# Editing a minibinder against the ribosomal subunit interface protein

An arginine next to the N-terminus marked one end of the site on the target, the bacterial ribosomal subunit interface protein. It began an exposed strand that paired with the third strand of a 68-residue minibinder, whose first helix lay across the adjoining sheet.

Target sequence: MRITITARHTAVDDDLRAHTRERLEKVVKLVRRPHHAHVIFTEDHGEAGVEIEIHAPRGRIHVAKSQAGDHRSALDSAIARVKRQLLDGKQTPRARRTTRRGRGNGSRVPETR

Starting binder: MIRVKRISDNFFEFYDSNGKKIYDQTVFAESNSARDILEAFLSAMKFDREVEPKEIDDMYRQLKRLLQ

All structures and binding effects described here were computed, and none was measured. Each candidate was made by editing the running best binder, initially the starting design, and was compared with it.

## Leucine in place of Tyr23

The first candidate had leucine in place of Tyr23, which rested against target Thr6, Arg8 and His9. It was a poorer predicted binder. Leucine gained a backbone hydrogen bond to His9 but lost Thr6, and the binder shifted, parting its Asp24 from target Ala7 and Arg17. The strand pairing appeared sensitive to this side chain.

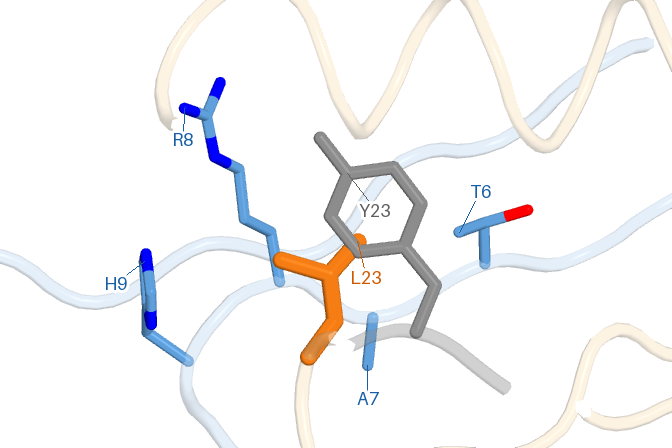
Leucine (orange) in place of Tyr23 (gray), with target Thr6, Arg8 and His9 (blue). These views use one predicted model apiece and draw its polar contacts as dashes; the discussion ignores those that don't recur across predictions.

## Aspartate in place of Phe28

Binder Phe28 paired with the backbone of target Ile3 and lay against Ile3, Ile5 and Arg21. With aspartate there, the predicted effect was negative. A salt bridge to Arg21 replaced those contacts, probably too little return for losing both hydrophobic packing and a strand hydrogen bond.

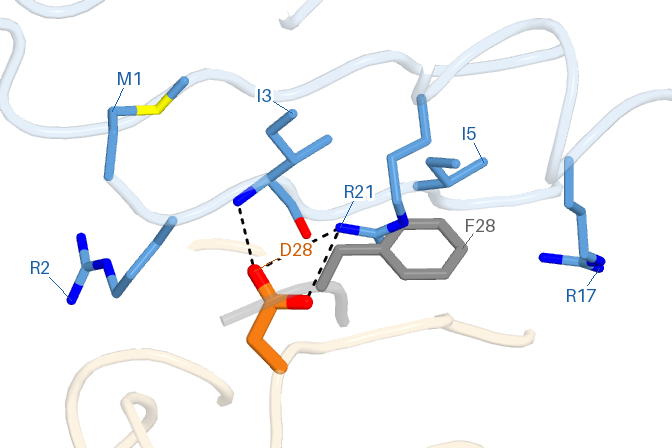
Aspartate in place of Phe28, with target Ile3, Ile5 and Arg21.

## Glycine in place of Ser31

Binder Ser31, in a loop, hydrogen-bonded to target Arg2 through both backbone and side chain. Glycine left predicted binding about the same. The backbone bond survived, suggesting that the hydroxyl added little, and the running best stood.

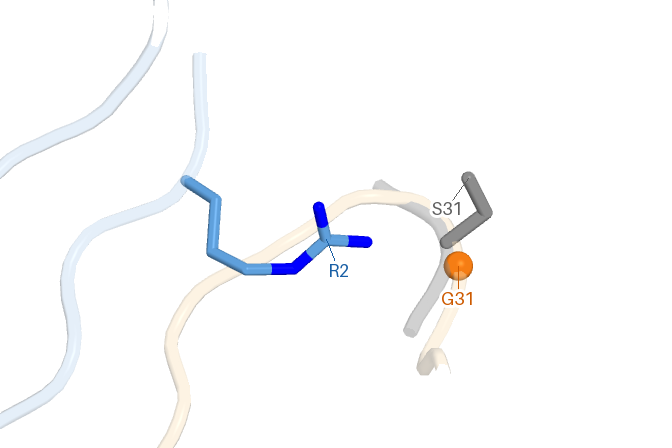
Glycine in place of Ser31, with target Arg2.

## Aspartate in place of Phe28, threonine in place of Ser33

This candidate again removed the ring from target Ile3, Ile5 and Arg21, and also changed binder Ser33, which touched target Arg2. It was a poorer predicted binder. Asp28 only grazed Ile3, and Thr33 made no lasting contact. Since aspartate alone had been unfavorable, threonine need not have contributed.

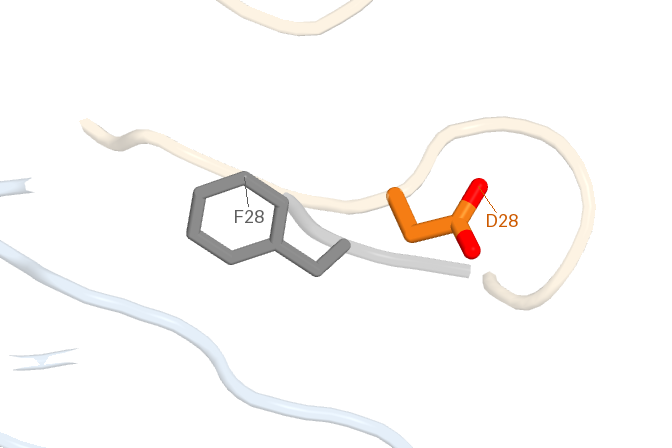
Aspartate in place of Phe28, with the old binder laid onto the new pose.

## Leucine in place of Phe28, alanine in place of Ser33

The same binder positions, facing the target's isoleucines and Arg2 respectively, next received leucine and alanine. The predicted effect was negative. Leu28 kept the ring's partners, but Ala33 let go of Arg2, and binder Lys46 lost its salt bridge to target Glu51. Leucine may have covered the patch less fully, though neither edit was tested alone.

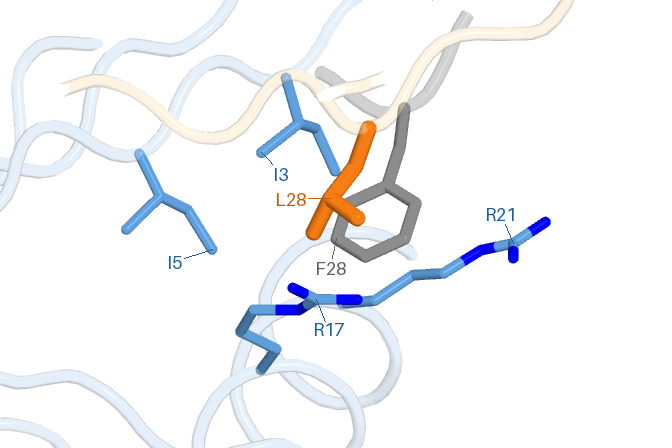
Leucine in place of Phe28, with target Ile3, Ile5 and Arg21.

## Threonine in place of both Ile22 and Asp24

Binder Ile22 leaned on target His9 and made a backbone hydrogen bond to it, while Asp24 paired with target Ala7 and formed a salt bridge with Arg17. The double threonine candidate was a far poorer predicted binder and could not be placed reliably. Disturbing this end of the strand may have loosened the pairing, but the edits could not be judged separately.

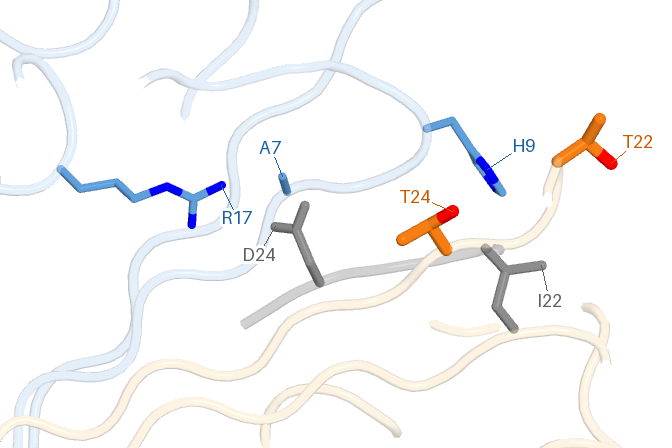
Threonines in place of Ile22 and Asp24, laid onto the earlier pose, with target Ala7, His9 and Arg17.

## Asparagine in place of Asp24

Asparagine removed the charge with which binder Asp24 met target Arg17. Predicted binding was essentially unchanged. The salt bridge went, but the backbone bond to target Ala7 stayed and binder Thr26 settled against Arg17, so the charge seemed dispensable.

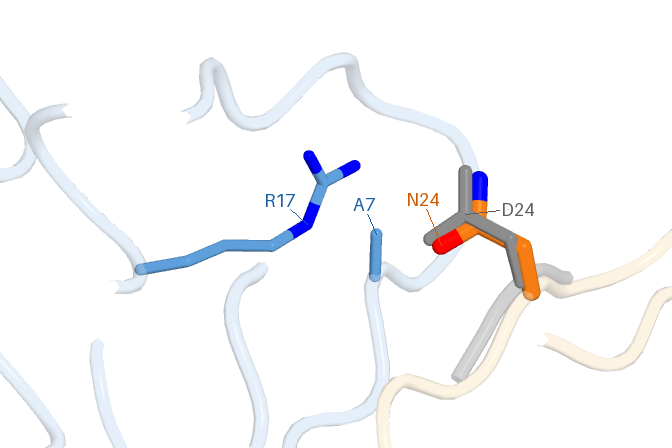
Asparagine in place of Asp24, with target Ala7 and Arg17.

## Isoleucine in place of Asp24

Isoleucine put a branched hydrocarbon where Asp24 had met target Ala7 and Arg17. The predicted effect was neutral, and aspartate stayed in the running best. Backbone pairing persisted, while binder Thr26 gained packing with target Arg17, and binder Ala44 with target Thr6. Isoleucine's preference for strands may have helped offset the lost salt bridge.

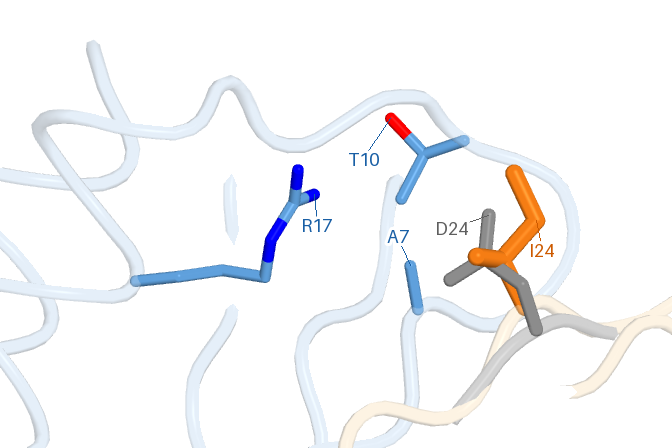
Isoleucine in place of Asp24, with target Ala7, Thr10 and Arg17.

## Glycine in place of Phe28

Glycine removed the whole side chain that had covered target Ile3, Ile5 and Arg21. This was a far poorer predicted binder, with no dependable placement. It probably both uncovered the hydrophobic patch and made the binder's strand more flexible.

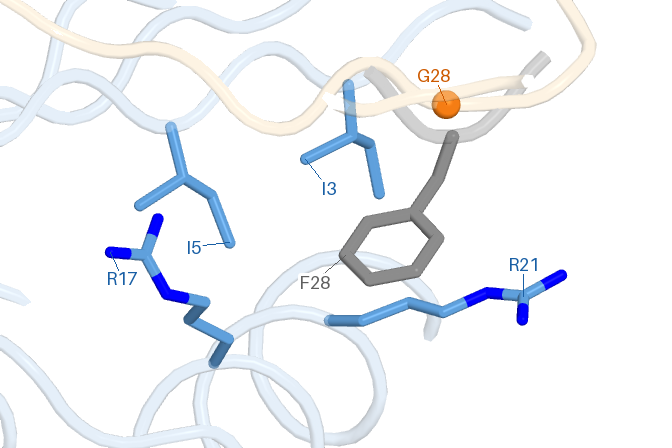
Glycine in place of Phe28, laid onto the earlier pose, with target Ile3, Ile5 and Arg21.

## Tryptophan in place of Tyr23

Tryptophan enlarged the binder ring that lay against target Thr6, Arg8 and His9. The predicted effect was negative. The binder's position became uncertain, so a poor fit of the bulkier indole was only a guess at the cause.

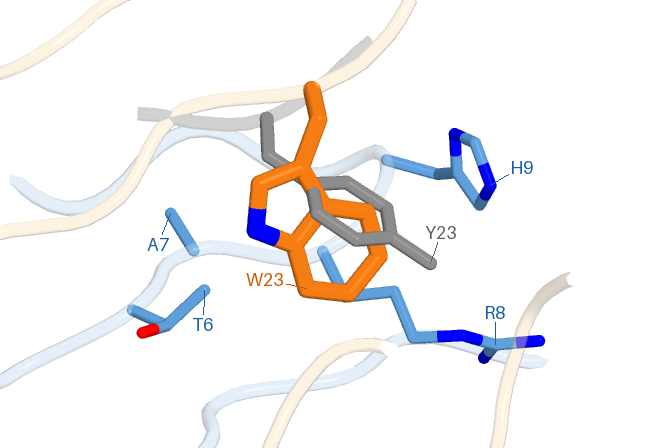
Tryptophan in place of Tyr23, laid onto the earlier pose, with target Thr6, Arg8 and His9.

## Serine in place of Glu52

Binder Glu52 sat in a loop without any persistent target contact. Serine there gave a better predicted binder, which became the running best. It made no lasting contact either, so the interface did not explain the gain; an effect on loop conformation or overall charge was possible.

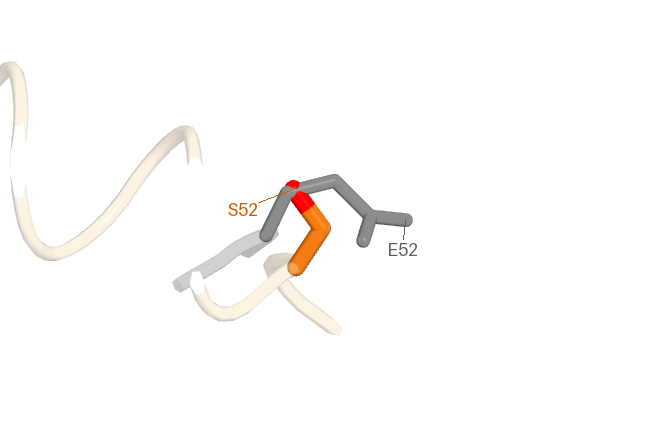
Serine in place of binder Glu52.

## Arginine in place of Tyr23

With Ser52 carried forward, arginine replaced the tyrosine beside target Thr6, Arg8 and His9. The predicted effect was strongly negative, and no reliable complex emerged. A positive charge so near target Arg8 may have been repelled.

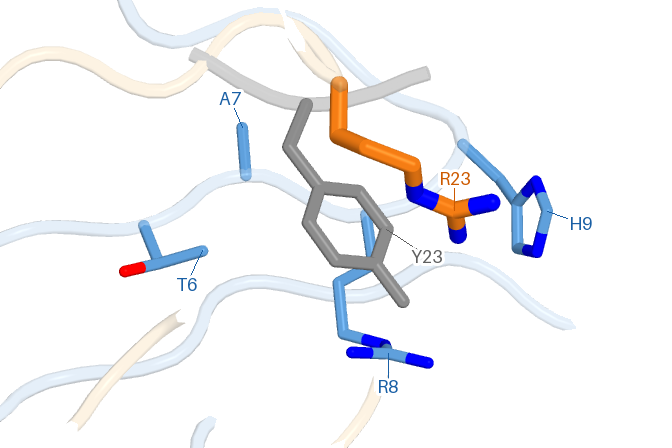
Arginine in place of Tyr23, with target Thr6, Arg8 and His9.

## Histidine in place of Asp24

This candidate had histidine in place of Asp24, the partner of target Ala7 and Arg17. It was a poorer predicted binder. Histidine kept the strand pairing, touched target Ala7 and Val12, and hydrogen-bonded to the Val12 backbone. It lost the salt bridge, but so had the tolerated asparagine and isoleucine, leaving the decline unexplained by contacts.

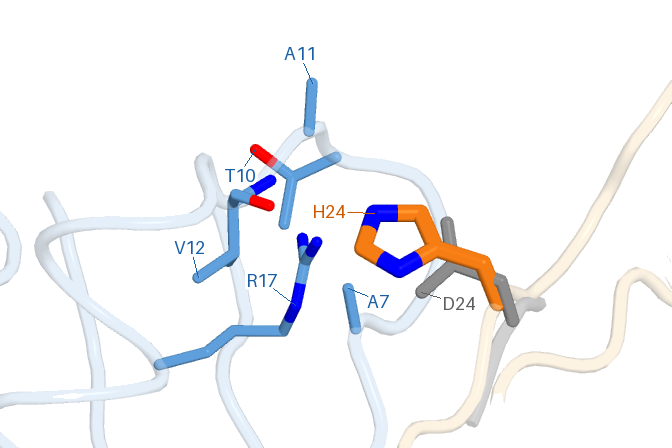
Histidine in place of Asp24, with target Ala7, Val12 and Arg17.

## Proline in place of Phe47

Phe47, in the binder's first helix, rested on target Arg8. Proline there had a negative predicted effect. It scarcely reached Arg8, and binder Asp48 lost its salt bridge to that arginine. Lost packing and helix strain probably outweighed the gains, which included a backbone hydrogen bond from binder Ala44 to Arg8.

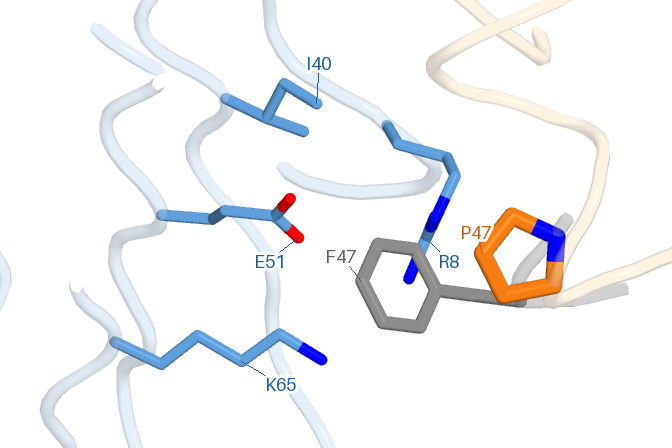
Proline in place of Phe47, with target Arg8, Ile40 and Glu51.

## Glutamate in place of Ser43

Ser43, on the same binder helix, hydrogen-bonded to target Glu53. Glutamate there made a far better predicted binder and was carried forward. The binder shifted, and Glu43 lay against target Arg2 and His36, forming a salt bridge with the arginine. Binder Phe11 reached target Arg17 and binder Asp24 engaged target Ala7 more closely, while some contacts with target His9 and Thr4 lapsed. The longer, acidic side chain may have favored a better seating of the whole interface.

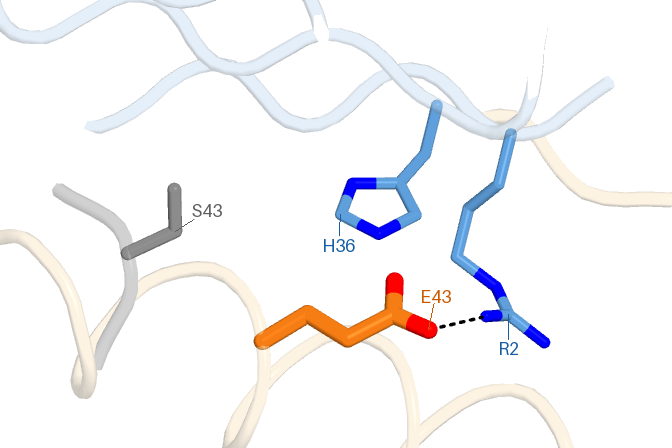
Glutamate in place of Ser43, with target Arg2 and His36 and the old binder laid onto the new pose.

## Phenylalanine in place of Asn32

Phenylalanine replaced a binder loop residue, Asn32, that had no stable target partner. The predicted effect was positive, and this became the running best. The ring only brushed target Arg2, but binder Val27 now met Arg2, and binder Gln25 met target Thr4 and Thr6. Losses included binder Tyr23's contact with target Arg8 and binder Glu39's salt bridge to Arg2. The benefit was probably indirect.

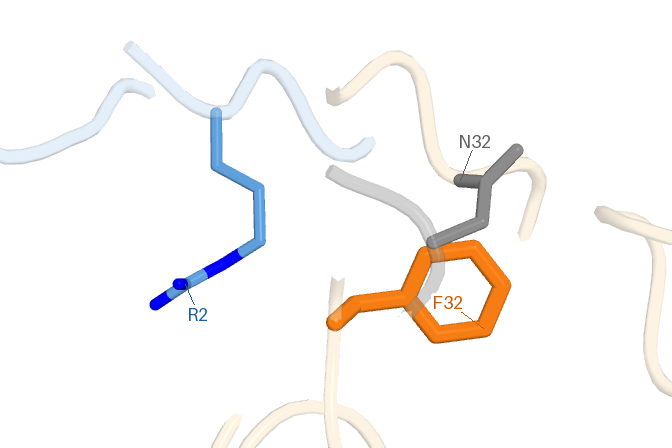
Phenylalanine in place of Asn32, with target Arg2 and the old binder laid onto the new pose.

## Alanine in place of Tyr23, glutamate in place of Lys64

By now binder Tyr23 rested only on target Thr6, while Lys64, in the binder's second helix, had no regular target contact. Together, alanine and glutamate gave a better predicted binder, and both were kept. Ala23 just skimmed target Ala7 and Arg8, Glu64 stayed off the interface, and binder Ala44 took over from Gln25 against Thr6. The tyrosine may have mattered less in the shifted pose, but neither edit could be credited alone.

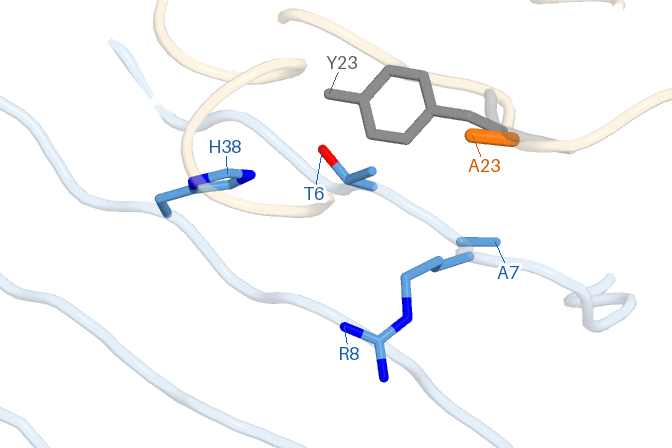
Alanine in place of Tyr23, with target Thr6, Ala7 and Arg8.

## Leucine in place of Ala44

Binder Ala44 sat against target Thr6 and Ile40, with a backbone hydrogen bond to Arg8. For leucine, the predicted effect was negative. It kept those contacts and added packing with target Ala7 and Arg8, so the contacts offered no clear cause. Its bulk may have crowded the space between helix and sheet.

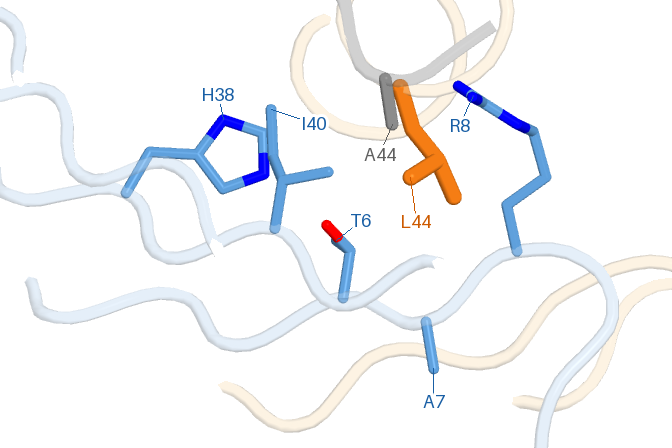
Leucine in place of Ala44, with target Thr6, Arg8 and Ile40.

## Proline in place of Asp24

Binder Asp24 still paired with target Ala7 and bridged to Arg17. Proline there produced a poorer predicted binder. It touched Ala7 and kept a backbone bond to it, but the salt bridge went, as did binder Phe11's contact with Arg17. With its constrained backbone and no amide hydrogen, proline probably suited the strand badly.

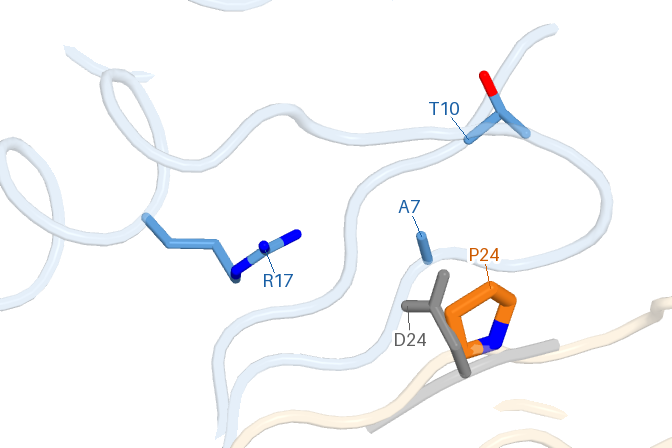
Proline in place of Asp24, with target Ala7, Thr10 and Arg17.

## The final design and what the target wanted

The overall best had alanine in place of Tyr23, phenylalanine in place of Asn32, glutamate in place of Ser43, serine in place of Glu52 and glutamate in place of Lys64. It was a far better predicted binder than the start, with a confidently modelled interface.

Final binder: MIRVKRISDNFFEFYDSNGKKIADQTVFAESFSARDILEAFLEAMKFDREVSPKEIDDMYRQLERLLQ

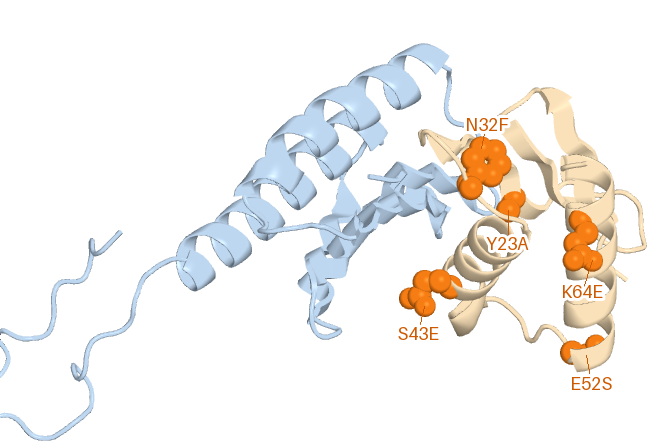
The final complex, with the target pale blue, the binder pale orange and side chains that differ from the start as orange spheres.

The predictions favored a binder strand whose positions 22, 24, 26 and 28 paired with the backbone of target His9, Ala7, Ile5 and Ile3. Phenylalanine did best at binder position 28, over target Ile5 and Arg21. Position 24 accepted aspartate, asparagine or isoleucine, at least in the starting pose. Binder Val27, Ala29 and the acidic Asp36 surrounded target Arg2, while binder Met45 and Asp48 lay against target Arg8.

On the binder helix, the predictions preferred a small alanine at 44 and glutamate at 43. That glutamate ended up near the like-charged target Glu51 and Glu53, so its earlier salt bridge to target Arg2 was not a secure explanation of its value. Phenylalanine at 32 and serine at 52 were favored despite little or no direct contact. Position 23 appeared to depend on context: tyrosine beat leucine, tryptophan and arginine before the binder shifted, whereas alanine was favored afterward, together with Glu64.

The predictions argued against aspartate or glycine at binder position 28, arginine at 23, histidine at 24, proline at 24 or 47, and leucine at 44. Preserving the paired strand and its hydrophobic cover seemed a better guide to predicted binding than simply adding contacts.